# A nanobody against a FeoA-like domain

Target, a bacterial ferrous iron transporter FeoA-like domain-containing protein: MDLLMAPTGKIMRIIKIKLDGEQKKQLANMGFVENANITVLTENTGNIIVNVKDSRVGIGKDIAQRIIVVPE

Starting nanobody: EVQLVESGGGVVQPGGSLRLSCAASGFTFSIAPMYWYRQAAGIERELIAAINFDGSTEYVDSVKGRFTISRDNSENTMYLQMNSLRAEDTGLYYCARPRVIDGVLYLNNNLIWGQGTLVTVSS

The target site combines a helical face, including Glu22, Gln26, Asn29 and Met30, with a strand running from Ser55 to Ile59. The binder's CDR1 and CDR2 loops and framework meet the helix, while CDR3 pairs with the strand through backbone hydrogen bonds. Numbering is sequential along each chain.

All structures and binding effects here are computed, not measured. Each step alters the parent, meaning the best design so far.

## Around target Met30 and the strand

Step 1, P33F, replaces a CDR1 proline that rests against target Met30. The change is predicted to impair binding severely. No reliable pose emerges, perhaps because a phenyl ring cannot fit the space or the loop needs proline's rigidity.

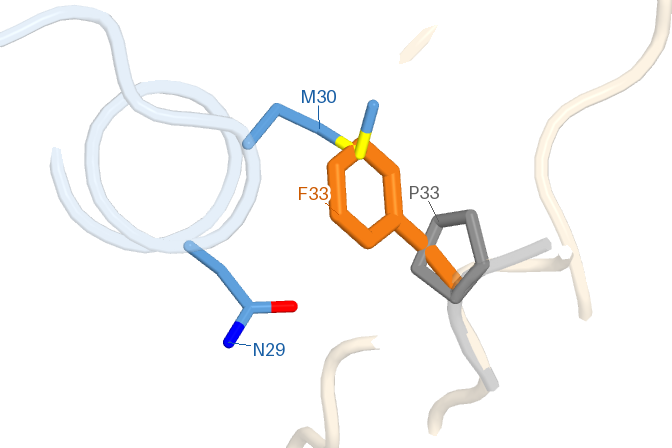
P33F overlaid on the parent's pose, with the old side chain gray, the new one orange, and target Asn29 and Met30 blue. Dashes in these pictures mark polar contacts in a single prediction; the text goes by what most predictions agree on, which may be fewer bonds.

Step 2 is S56G+L105I. In CDR2, Ser56 hydrogen-bonds through its backbone to target Asn29; in CDR3, Leu105 touches target Met30 and pairs with the backbone of Arg56 and Gly58. Computed binding goes up, and this variant becomes the parent. The hydrogen bonds persist while the Met30 contact disappears, so the contacts do not explain the gain, and neither change can be credited alone.

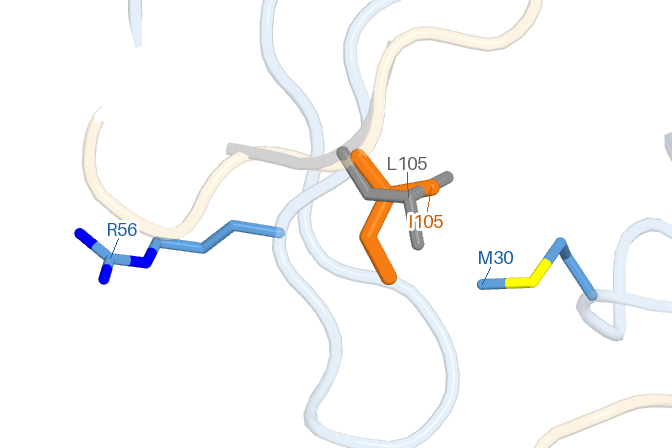
L105I beside target Met30 and Arg56.

Step 3, I105Q, puts an amide on the residue paired with target Arg56 and Gly58. This is expected to reduce affinity. The pairing survives and binder Leu107 reaches target Ile59, but binder Tyr35 and Gly56 lose their contacts with target Gln26 and Asn29, respectively. A polar side chain may be a poor neighbor for the target's nonpolar Met30.

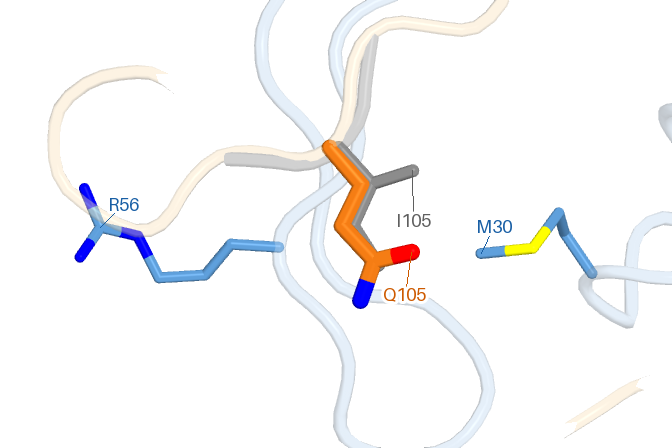
I105Q beside target Met30 and Arg56.

Step 4, V104T, changes a CDR3 valine lying against target Ile49, Arg56 and Val57. Computed binding holds about level, and the parent stays. Threonine, similar in shape, keeps those contacts and adds a hydrogen bond to Arg56, while binder Ile105 now touches target Met30. The new bond may only repay the cost of taking a hydroxyl out of water.

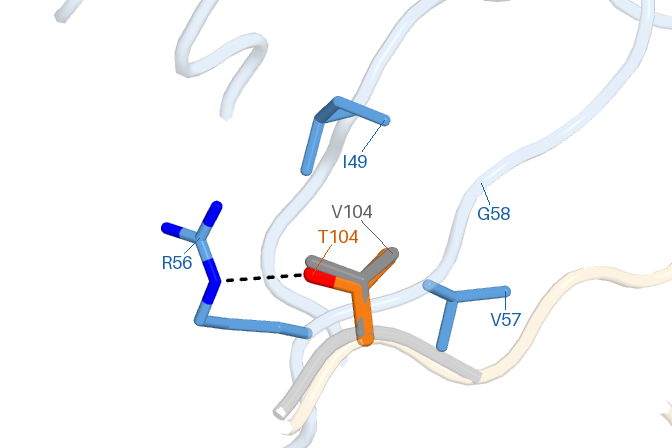
V104T with target Ile49, Arg56, Val57 and Gly58.

Step 5, I105W, enlarges the residue whose backbone bonds to target Arg56 and Gly58. It is predicted to improve binding and is carried forward. Trp105 keeps the pairing and reaches target Met30. Binder Glu58 and Leu107 gain contacts with target Ala28 and Ile59, respectively, although binder Gly56 loses its bond to target Asn29. The broad indole plausibly suits methionine, but touching Met30 cannot be the whole explanation, since leucine does that too.

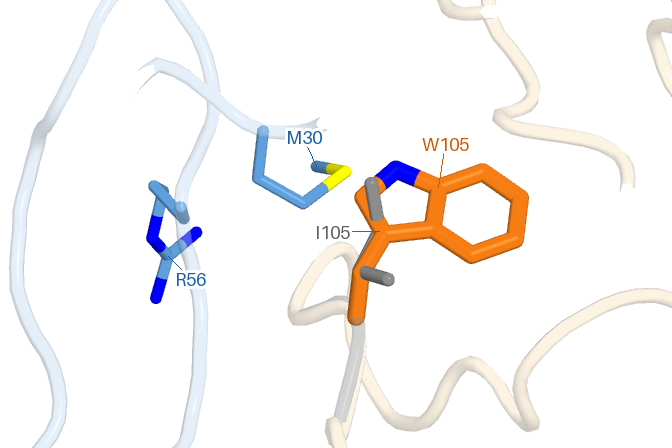
I105W beside target Met30 and Arg56.

## CDR1 and CDR3

Step 6 is P33V+D102E. Pro33 contacts target Met30, whereas Asp102 in CDR3 only grazes target Arg56. Computed binding goes down sharply, and the complex cannot be modelled with confidence. Losing proline is a reasonable suspect given step 1, though the two changes are not separated.

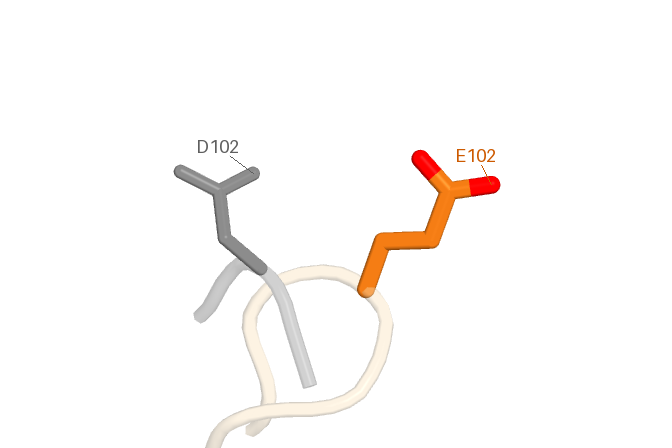
D102E overlaid on the parent's pose, with no target residue near enough to draw.

Step 7, P33F+Y106Q, replaces that same proline along with a CDR3 tyrosine that hydrogen-bonds to target Asn44 and lies over Asn47, Ile49 and Gly58. The pair is expected to reduce affinity greatly, and no dependable pose results. Because P33F is already damaging alone, this says little about Tyr106.

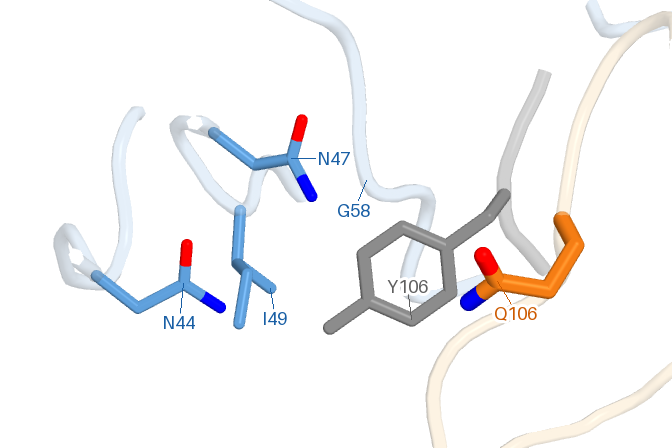
Y106Q with target Asn44, Asn47, Ile49 and Gly58.

Step 8, L107Y, alters a CDR3 leucine that sits among target Leu27, Met30, Val57 and Ile59 and pairs with the Gly58 backbone. The change is predicted to diminish binding drastically, leaving the binder's placement uncertain. This hydrophobic pocket between helix and strand probably has no room for a longer ring with a polar tip.

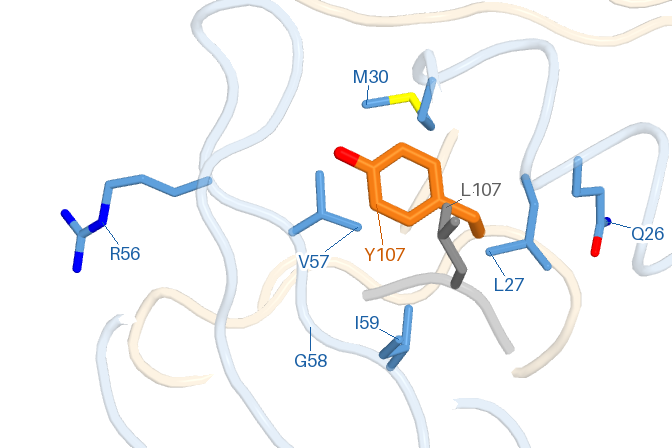
L107Y overlaid on the parent's pose, among target residues including Leu27, Met30, Val57 and Ile59.

## The CDR2 rim

Step 9, F53S, removes a CDR2 ring that just brushes target Lys53 and Ser55. Predicted binding is essentially unchanged, so the parent is retained. Ser53 makes no lasting contact, suggesting that the phenyl ring contributes little.

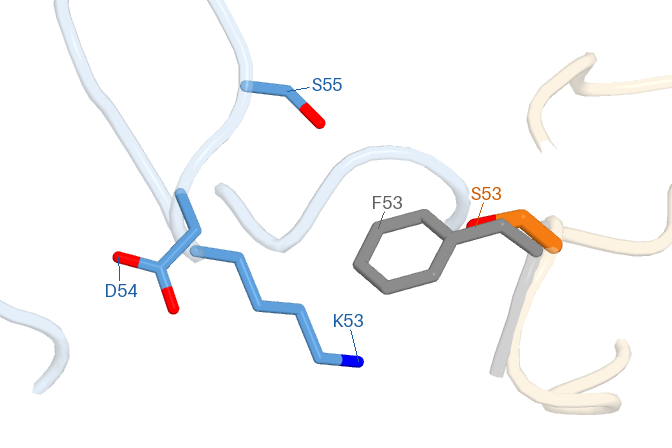
F53S near target Lys53, Asp54 and Ser55.

Step 10, F53Y+W105I, adds a hydroxyl to that ring and replaces the tryptophan lying on target Met30. Computed binding goes down. Tyr53 hydrogen-bonds to target Ser55 and the Lys53 backbone, and binder Gly56 regains its bond to target Asn29, but the packing acquired in step 5 is lost. Giving up tryptophan likely outweighs whatever the new bonds supply.

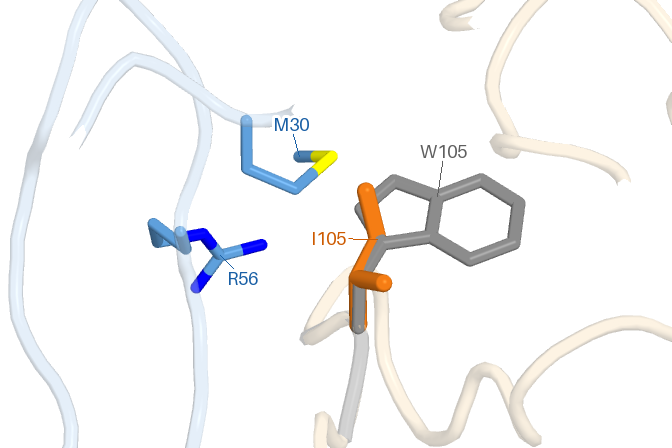
W105I beside target Met30 and Arg56.

## The target helix and the Lys53 loop

Step 11 is Y35N+I51F. Tyr35 in CDR1 leans on target Gln26, and the backbone of Ile51 in CDR2 hydrogen-bonds to target Asn29. Together the changes are predicted to impair binding heavily. There is no trustworthy pose to inspect, but asparagine may be too short to replace the ring, or phenylalanine may distort CDR2.

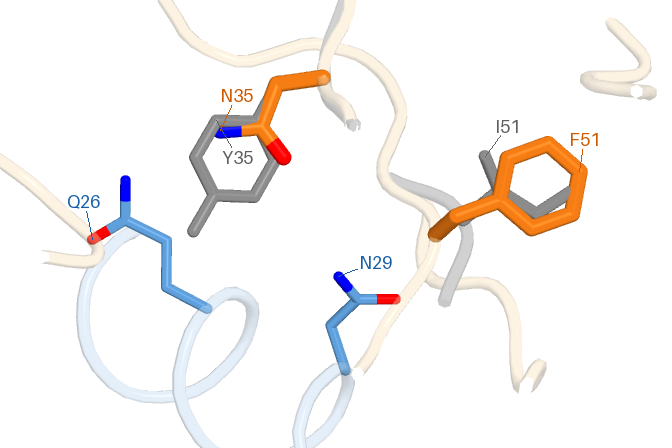
Y35N+I51F overlaid on the parent's pose, with target Gln26 and Asn29.

Step 12, I51G+V104L, changes the isoleucine bonded to target Asn29 and the valine against target Ile49, Arg56 and Val57. Expected affinity falls steeply, with no convincing pose. Glycine could loosen the backbone that meets Asn29, while leucine lacks the strand-favoring β-branch shared by valine and threonine. Either could be responsible.

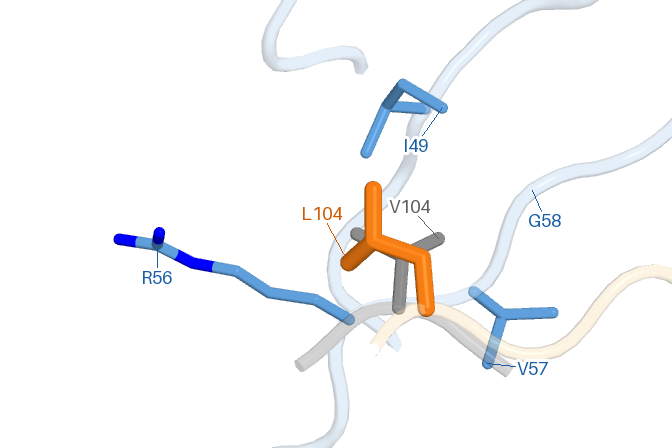
V104L with target Ile49, Arg56, Val57 and Gly58.

Step 13, Y35F+D54N, takes the hydroxyl from the tyrosine on target Gln26 and neutralizes binder Asp54, a CDR2 residue salt-bridged to target Lys53. This is predicted to diminish binding greatly. Phe35 still meets Gln26, but Asn54 hardly reaches Lys53, and binder Leu107 loses target Ile59. The missing charge pair is a likely cause, although the hydroxyl may also matter.

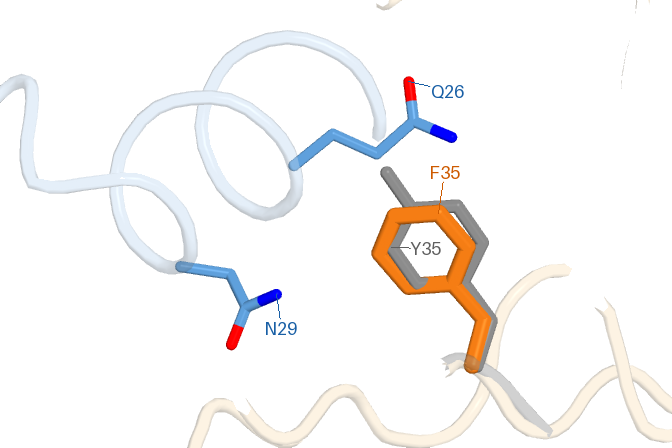
Y35F beside target Gln26 and Asn29.

Step 14 is N52H+D102W. Asn52 in CDR2 hydrogen-bonds with target Asn29 and nestles against it and Met30, while Asp102 skims target Arg56. Computed binding drops far below the parent's, and the pose is unresolved. Histidine may fail to reproduce asparagine's close polar fit, though the bulky tryptophan could also interfere.

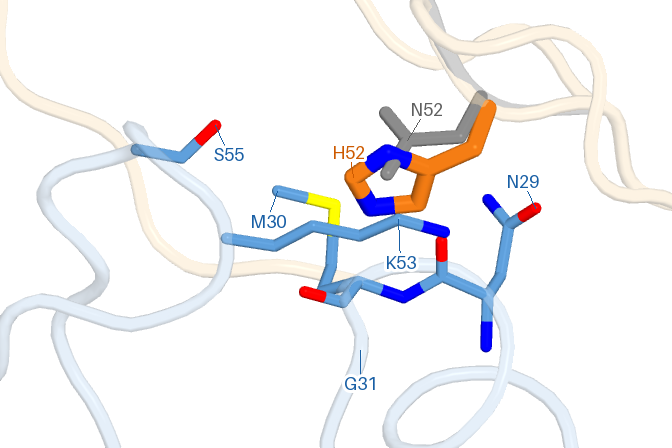
N52H overlaid on the parent's pose, with target Asn29, Met30, Gly31, Lys53 and Ser55.

Step 15, D54G+E58Y, replaces two CDR2 acids: Asp54, paired with target Lys53, and Glu58, which lies along target Ala28 and Asn29. The combination is expected to reduce affinity severely and yields no reliable complex. Removing the salt bridge would fit step 13, but crowding by tyrosine is also possible.

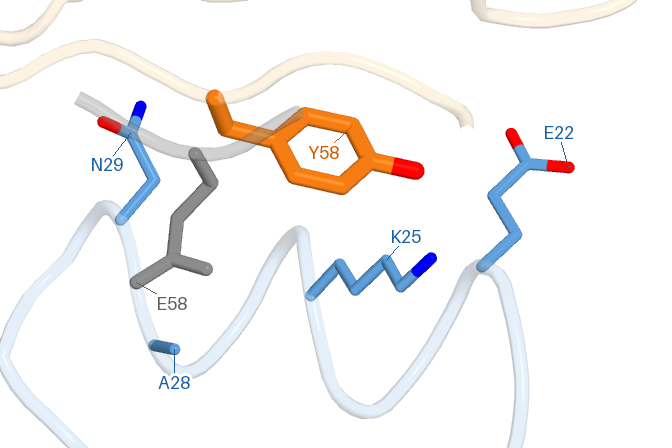
E58Y with target Glu22, Lys25, Ala28 and Asn29.

Step 16, Y35Q+N52Q, changes the binder's partners for target Gln26 and Asn29. Computed binding goes down a long way. Gln35 hydrogen-bonds to Gln26, and Gln52 touches target Asn29, Met30 and Lys53 but lacks asparagine's hydrogen bonds. Binder Gly56 regains its Asn29 bond, yet in CDR3, Trp105 loses target Met30, and Leu107 loses target Gly58 and Ile59. A changed fit at the helix appears to disturb the strand pairing too.

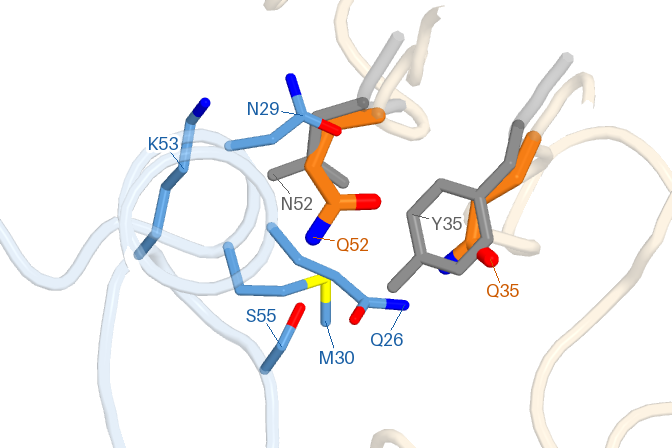
Y35Q+N52Q with target Gln26, Asn29, Met30, Lys53 and Ser55.

Step 17 is F53R+N108D. Phe53 lightly touches target Lys53 and Ser55, and Asn108 in CDR3 has no persistent target contact. The pair is predicted to boost binding and is kept. Arg53 rests against target Asp54 and hydrogen-bonds to its backbone, while Asp108 still has no stable partner. A long, positive side chain plausibly suits this acidic spot, but an indirect contribution from Asp108 cannot be excluded.

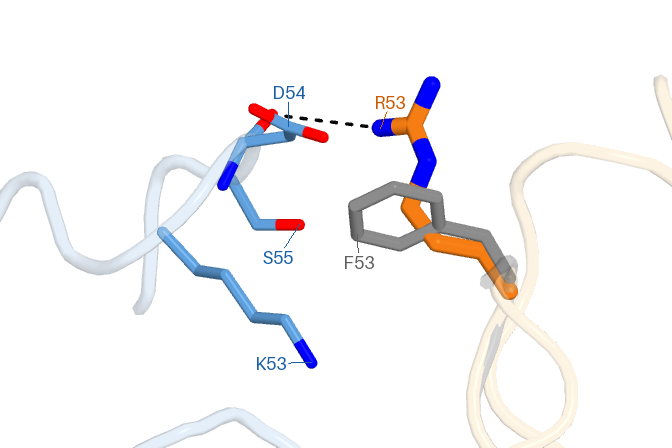
F53R near target Lys53, Asp54 and Ser55.

## The whole interface

The best design overall carries S56G+L105W+F53R+N108D, and its predicted binding is far better than that of the starting nanobody.

Final sequence: EVQLVESGGGVVQPGGSLRLSCAASGFTFSIAPMYWYRQAAGIERELIAAINRDGGTEYVDSVKGRFTISRDNSENTMYLQMNSLRAEDTGLYYCARPRVIDGVWYLDNNLIWGQGTLVTVSS

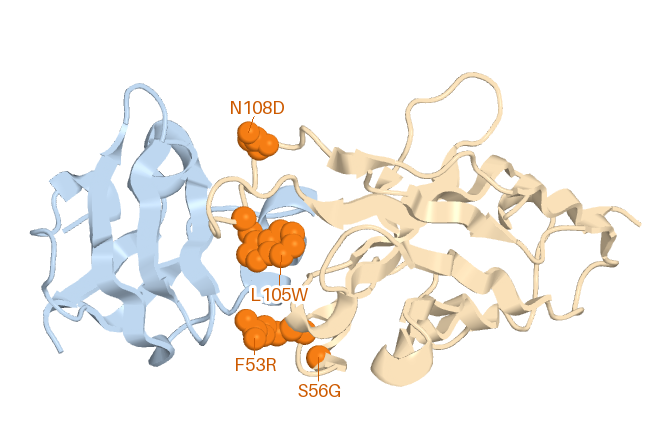
The final complex, with the target pale blue, the binder pale orange, and side chains that differ from the start as orange spheres.

Along the target strand, the predictions favor a CDR3 whose backbone pairs with target Arg56 and Gly58. Among the side chains tried, they prefer a small β-branched residue at binder position 104, tryptophan at 105 beside target Met30, and leucine at 107 in the hydrophobic pocket.

At the helix, they favor keeping binder Pro33 against target Met30, Tyr35 against target Gln26, and Ile51 and Asn52 bonded to target Asn29. At the loop, they favor complementary charges, with binder Asp54 facing target Lys53 and binder Arg53 facing target Asp54, although position 53 also tolerates serine. Apart from Pro33, these helix and loop preferences rest on paired changes and are less certain.

The changes to avoid, by these predictions, are bulky rings at binder positions 33 and 107, glutamine at 105, and probably a larger residue at 52 or an uncharged one at 54. An added hydrogen bond does not by itself ensure better computed binding, especially when packing is lost elsewhere.